The target was an SMI1-KNR4 cell-wall protein from Eubacteriales. Its binding site brought together two stretches of chain, each part helix and part loop, in which a phenylalanine and an isoleucine lay among mostly polar and often acidic residues.

Target sequence: MNKEIMKLTQTMKYNSFSSEETIKSVELEIDMIFPTQYREFMLETNGAEGNIGQNSYLAIWSIEEIVSLNIDGKVEEFTPELVQFASDGGGMAYAFDKRDKEISIVAIPDDSIHIEDAEFLGKTFQEFLQYLYDTE

The starting design, an 84-residue minibinder: GRSREEAREILRRLYEEIMGEPPDELLDVEEAVDYALANGDGHNLSAAAKRYYEQWLERNPDVPKEERRAIAKVLREFFRELEQ

A model of the two together, with the target as the first chain:
Amino acid sequence: MNKEIMKLTQTMKYNSFSSEETIKSVELEIDMIFPTQYREFMLETNGAEGNIGQNSYLAIWSIEEIVSLNIDGKVEEFTPELVQFASDGGGMAYAFDKRDKEISIVAIPDDSIHIEDAEFLGKTFQEFLQYLYDTE
Amino acid sequence: GRSREEAREILRRLYEEIMGEPPDELLDVEEAVDYALANGDGHNLSAAAKRYYEQWLERNPDVPKEERRAIAKVLREFFRELEQ
């Protein structure tokens, strides 16, 4: 992972590393290629959980959990534009947004069924982490 | 809120717009209306829509993905209009 992402996540607890094979298998199942910065992070950590910045909590799910958690949330049925990959532990989900050619990252209430409830957070995984890190 | 008759008309219109045909046996209009009115008098209509869809899916396990997604869209738009 790059140095800025490492700094932004230094207060979080990492899981164990993952593999290129596992990540590609999930990509095939969800029909989406993960953003490069996220893939590199997941290869080394396979997710993380903890405080980020001074006022935010972040739980990045393991790669093995993504498919089942999106099925449980009926994400493809109600918000097919999104693939959820993280939460704040308190009712907000974070998702990759497939609406544009390049994948971006949004927040959405985890009980929402409306894409209009999604709020843009960043164009990259690093921008997303920086947004949460800087939140007052 | 909305009367049963108003809710029925909303659901039938949305079903026809999305599915391209009037409601048939695939979605029980009276059942869906009853569920929405019983569970829609609160802050959590999105959760009610998800629960009703899950129950519907349990009763309709062999419906193709395209039709399942259309039913989910019908229910999403129906519950959205009831919030207004």
């Amino acid at each position: 992972m790059n140095k800025e992402i490492m700094k932004l996540t230094q207060t979080m607890k990492y899981n164990s590393f993952s593999s290129e094979e596992t990540i590609k298998s999930v990509e095939l199942e969800i029909d989406m290629i993960f953003p490069t910065q996220y893939r590199e992070f997941m290869l080394e950590t396979n997710g993380a959980e903890g405080n980020i910045g001074q006022n935010s909590y972040l739980a990045i799910w393991s790669i093995e959990e993504i498919v089942s958690l999106n099925i449980d949330g009926k994400v493809e049925e109600f918000t097919p534009e999104l693939v959820q990959f993280a939460s704040d532990g308190g009712g907000m989900a974070y998702a990759f947004d497939k609406r544009d050619k390049e994948i971006s990252i949004v927040a959405i209430p985890d009980d929402s069924i409306h894409i209009e409830d999604a709020e843009f957070l960043g164009k990259t995984f690093q921008e997303f982490l920086q947004y949460l890190y800087d939140t007052e | 809120g909305r009367s049963r008759e108003e809710a029925r008309e909303i659901l039938r219109r949305l079903y026809e717009e999305i599915m391209g045909e009037p409601p048939d046996e695939l979605l029980d209009v009276e059942e869906a209306v009853d569920y929405a009115l019983a569970n829609g008098d609160g802050h959590n209509l999105s959760a009610a829509a998800k629960r009703y869809y899950e129950q519907w899916l349990e009763r309709n396990p062999d419906v193709p993905k395209e039709e399942r997604r259309a039913i989910a869209k019908v229910l999403r738009e129906f519950f959205r209009e009831l919030e207004q």

Helices 3 and 4 of the binder faced the target segments Asp72 to Phe78 and Asp110 to Glu116. All structures and changes in binding described here were computed, and none was measured. At each step a script applied one or more swaps to the best design so far, called the incumbent.

Step 1 made the swap E54D in helix 3, where the binder's Glu54 rested against target Lys74. This was predicted to impair binding, and the starting design was retained. The variant could not be placed reliably on the target. Aspartate keeps the negative charge but is one methylene shorter, so reach toward the lysine may have mattered.

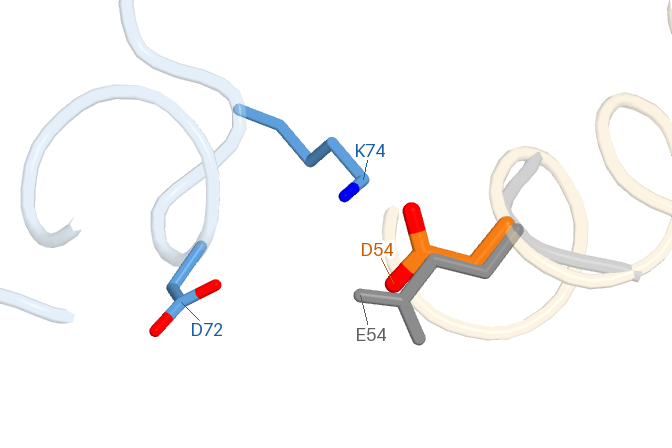
E54D laid onto the incumbent's pose, with the old side chain in gray, the new one in orange, and target Asp72 and Lys74 in blue. Dashes in these pictures mark polar contacts in a single prediction; some don't hold up in repeat predictions, and the text doesn't count them.

Step 2, E54P, replaced the same neighbor of target Lys74 with proline. Predicted binding was severely impaired, with no dependable bound arrangement, and the swap was dropped. Proline lacks both the charge and the backbone NH needed for helical hydrogen bonding, so it probably disturbed helix 3 as well as the contact.

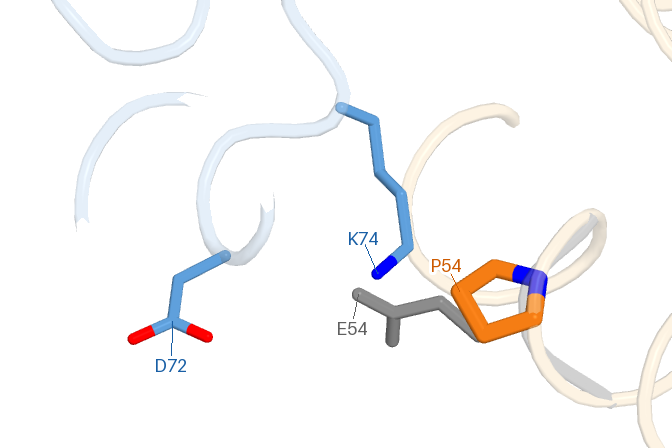
E54P overlaid on the incumbent's pose, near target Asp72 and Lys74.

Step 3 combined L45R+S46G+R76I. In the binder's helix 3, Leu45 had no persistent target contact and Ser46 touched target Ile113. Arg76, in helix 4, hydrogen-bonded to the backbone of target Phe78 and lay against that residue, Ile113 and His114. The combination was predicted to impair binding greatly and was discarded. No reliable complex emerged, and the loss could not be assigned to any one swap.

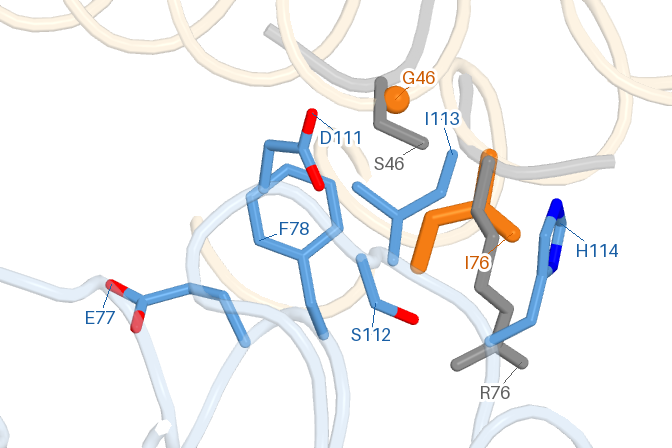
R76I and S46G, shown with target Phe78, Ile113 and His114.

Step 4 introduced A72F in helix 4, where the binder's Ala72 sat against target Glu77 and Phe78. The swap was predicted to impair binding heavily and was not kept. The variant's position on the target was uncertain. Although an aromatic partner for Phe78 is chemically plausible, a space that suited a methyl group probably could not hold a ring.

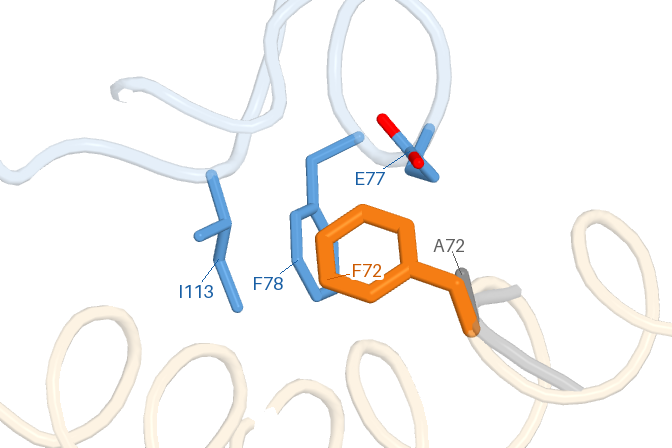
A72F superimposed on the incumbent's pose, beside target Glu77, Phe78 and Ile113.

Step 5, Y53F, removed the hydroxyl from the binder's Tyr53, a helix 3 residue that contacted target Lys74, Glu77 and Phe78. Predicted binding was essentially unchanged, so the incumbent stood. Phenylalanine kept the same partners, and binder Leu57 came into contact with target Lys74. In this background the ring appeared to do most of the tyrosine's work.

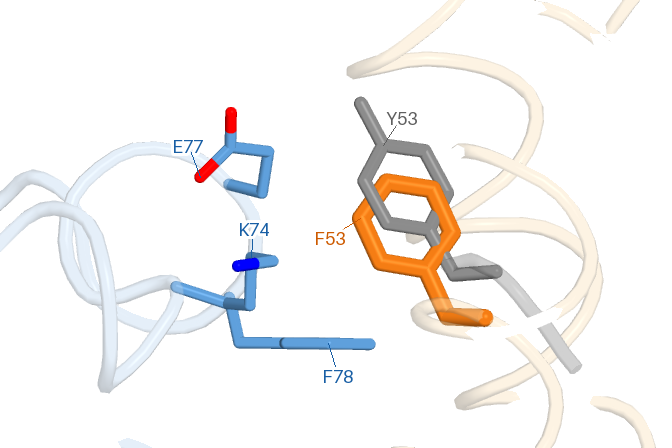
Y53F among target Lys74, Glu77 and Phe78.

Step 6 tried A72K, placing lysine where the binder's alanine met target Glu77 and Phe78. A large impairment of binding was predicted, and alanine stayed. No trustworthy complex was obtained. Lysine could in principle pair with the nearby glutamates, but this result and that for phenylalanine both suggested that size was the limit here.

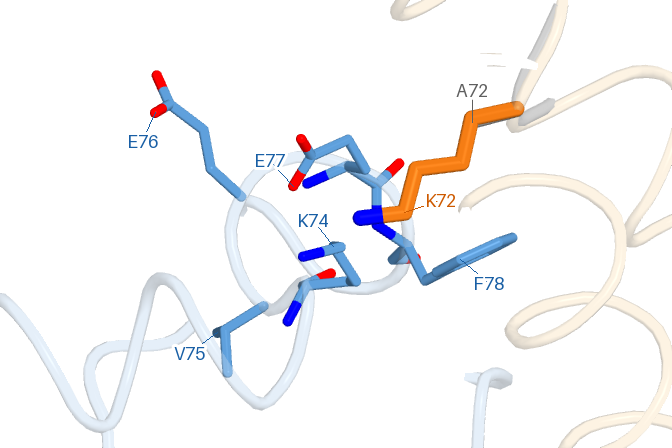
A72K laid onto the incumbent's pose, with target residues Lys74 through Phe78.

Step 7, E54L, exchanged the binder glutamate beside target Lys74 for a hydrophobic residue of similar size. It was predicted to impair binding sharply and was rejected, with the binding geometry left unresolved. Because leucine suits helices, backbone distortion was an unlikely cause. Taken with the aspartate and proline results, this suggested that the position needed both the charge and the length of glutamate.

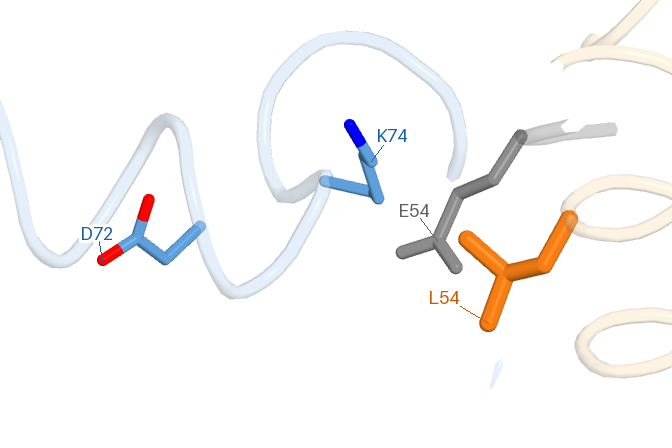
E54L next to target Asp72 and Lys74.

Step 8 applied S46T+K50L+R76I. Binder Ser46 touched target Ile113, and binder Arg76 engaged Phe78, Ile113 and His114. Lys50, in helix 3, hydrogen-bonded to the target backbone at Gly73 and Asp110 while lying against Phe78 and Ile113. Together the swaps were predicted to impair binding severely, and none was carried forward. The variant had no well-defined placement. Leucine cannot reproduce the hydrogen bonds by which lysine bridged the two target segments, a plausible cause that was not tested alone.

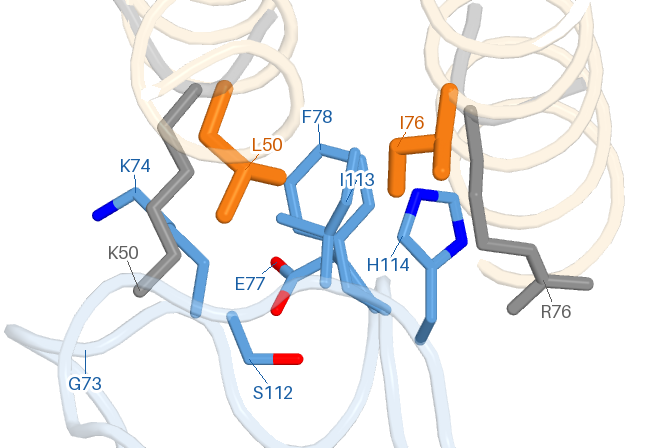
K50L and R76I overlaid on the incumbent's pose, with target Gly73, Phe78, Ile113 and His114.

Step 9 made L14Q+L45R+R69K. Neither Leu14, in the binder's helix 1, nor Leu45 consistently touched the target, whereas Arg69 in helix 4 lay against target Glu76 and formed a salt bridge with it. The set was predicted to improve binding, and this variant became the incumbent. Lys69 preserved both interactions with the glutamate, while Gln14 and Arg45 made no lasting target contact. The contacts therefore did not explain the gain, and this step could not single out a swap.

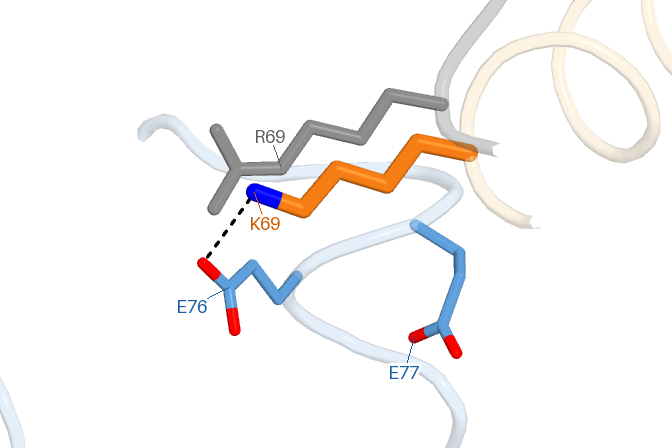
R69K with target Glu76 and Glu77.

Step 10, R76D, reversed the charge of binder Arg76, which in the new incumbent hydrogen-bonded to the backbone of target Phe78 and touched both Phe78 and Ile113. The swap was predicted to impair binding greatly and was abandoned. No credible bound structure resulted. A short carboxylate would cover those hydrophobic residues poorly and might be repelled by the acidic surface around them.

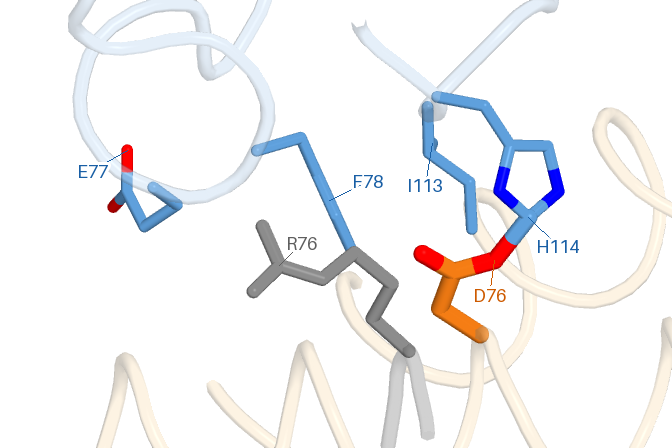
R76D shown with target Glu77, Phe78, Ile113 and His114.

Step 11 introduced F79H in helix 4, where the binder's Phe79 had no stable contact with the target. Binding was predicted to improve, and the swap joined the incumbent. His79 settled against target Ile113, and binder Arg76 gained a hydrogen bond to the backbone of target Glu77. The smaller, more polar ring may have let helix 4 sit more closely on the site.

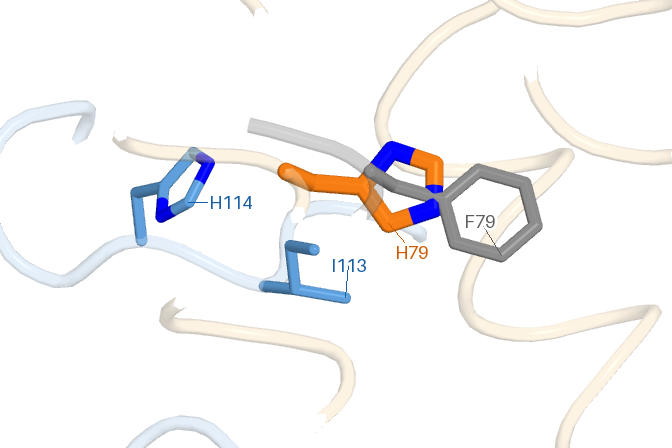
F79H beside target Ile113 and His114.

Step 12, S46G, removed the side chain of binder Ser46, which by then contacted target Ser112 and Ile113. Predicted binding stayed about level, and serine was retained. Gly46 only grazed target Asp111 and Ile113, but binder Ala47 formed a main-chain hydrogen bond with the Asp111 backbone, and binder Ala49 reached Ile113. These neighboring contacts may have offset the loss of the serine.

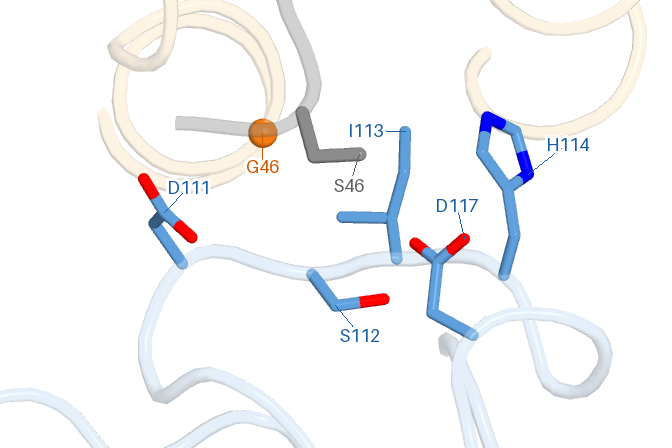
S46G with target residues Asp111 through His114.

Step 13 grouped K69R+A70K+A72F in helix 4. Binder Lys69 formed the salt bridge to target Glu76, Ala70 had no regular partner on the target, and Ala72 abutted target Glu77 and Phe78. The group was predicted to impair binding heavily and was set aside. The complex could not be modelled with confidence. A72F had been damaging alone, so crowding there was a likely contributor, although the other swaps could have added to it.

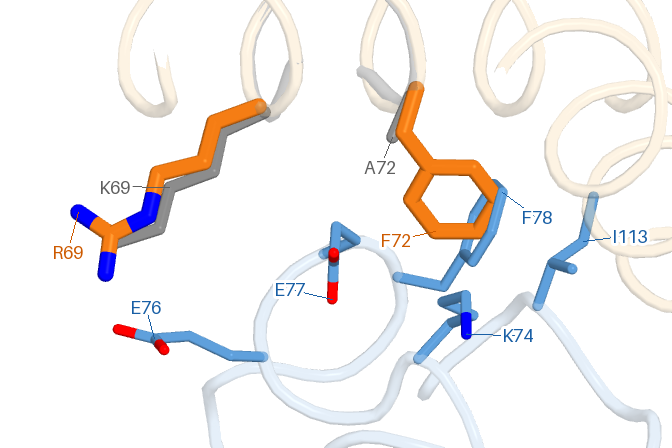
K69R and A72F superimposed on the incumbent's pose, with target Glu76, Glu77 and Phe78.

Step 14 tested R76I alone. The binder's Arg76 then hydrogen-bonded to the target backbone at Glu77 and Phe78 and lay against Phe78 and Ile113. The swap was predicted to improve binding greatly and was carried forward. Ile76 contacted target Phe78, binder Ala49 gained contact with Ile113, and binder Arg80 lost its packing against His114. A compact hydrophobic side chain may have fitted the phenyl ring without the cost of burying a charge, outweighing the lost hydrogen bonds. The losses in steps 3 and 8, which included this swap, thus probably arose from its companions or from the earlier background.

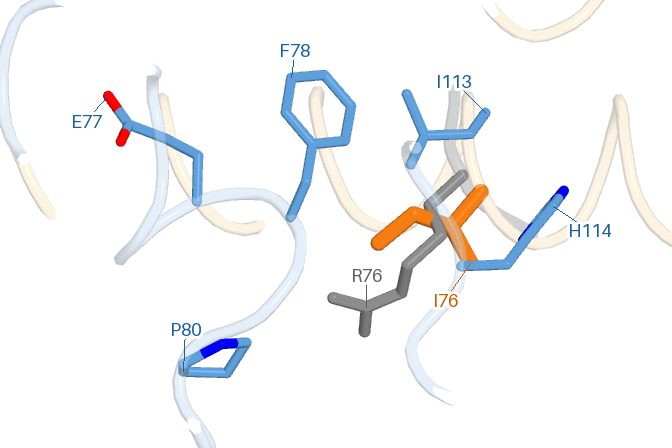
R76I near target Glu77, Phe78, Pro80, Ile113 and His114.

Step 15, K69R, restored the original arginine where binder Lys69 touched and ion-paired with target Glu76. Predicted binding was strongly impaired, so lysine remained. Arginine made the same kinds of contact, leaving the difference unexplained, though its bulkier guanidinium group may have fitted less well. By isolating the position, this step suggested that R69K had contributed to the gain in step 9.

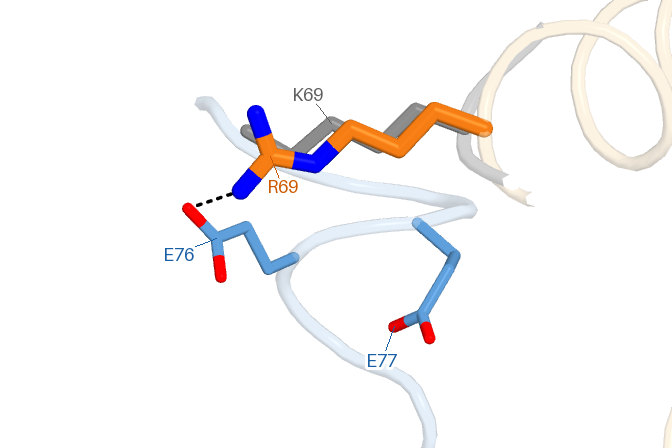
K69R beside target Glu76 and Glu77.

Step 16 combined H43N+Y53F+L57E in helix 3. Binder His43 hydrogen-bonded to target Asp111, and binder Leu57 just brushed Lys74. Binder Tyr53 lay against Lys74, Glu77 and Phe78 and now also hydrogen-bonded to Glu77. The swaps were predicted to impair binding severely and were not adopted. No reliable placement was found. Lost hydrogen bonds or an added negative charge near an acidic site could have been responsible. Y53F had been neutral alone, but in a design whose tyrosine lacked the bond to Glu77.

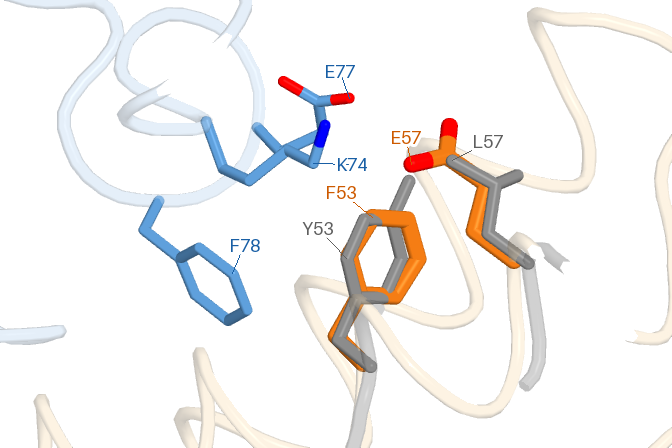
Y53F and L57E laid onto the incumbent's pose, with target Lys74, Glu77 and Phe78.

The best design overall was the one from step 14, which carried L14Q+L45R+R69K+R76I+F79H. Its interface was modelled with confidence, and it was predicted to bind far better than the starting design.

Final sequence: GRSREEAREILRRQYEEIMGEPPDELLDVEEAVDYALANGDGHNRSAAAKRYYEQWLERNPDVPKEERKAIAKVLIEFHRELEQ

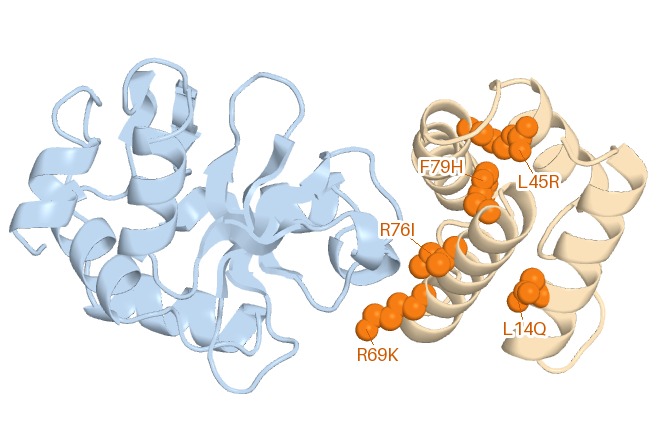
The whole final complex, with the target in pale blue, the binder in pale orange, and side chains that differ from the start as orange spheres.

Overall, the predictions favored a binder that covered target Phe78 and Ile113 with closely fitting side chains. Around Phe78, this meant a small alanine at binder position 72, a hydrophobic isoleucine at 76 and an aromatic ring at 53. Against Ile113, it meant histidine at 79, alongside Ala49 and a small residue at 46, where serine and glycine fared alike. Binder Lys50 touched both hydrophobic residues and linked the backbones of the two target segments, although it was never changed alone.

Around this center, the predictions favored complementary polar groups of a particular shape: lysine over arginine at binder position 69 for target Glu76, and glutamate at 54, which began beside target Lys74 but was not among the final contacts. The modelled interface also paired binder His43 with target Asp111, Lys65 with Glu76, and Arg80 with Glu116, none of them tested individually. The predictions argued against bulky residues at binder position 72, aspartate at 76, and shortening, neutralizing or putting proline in place of the glutamate at 54.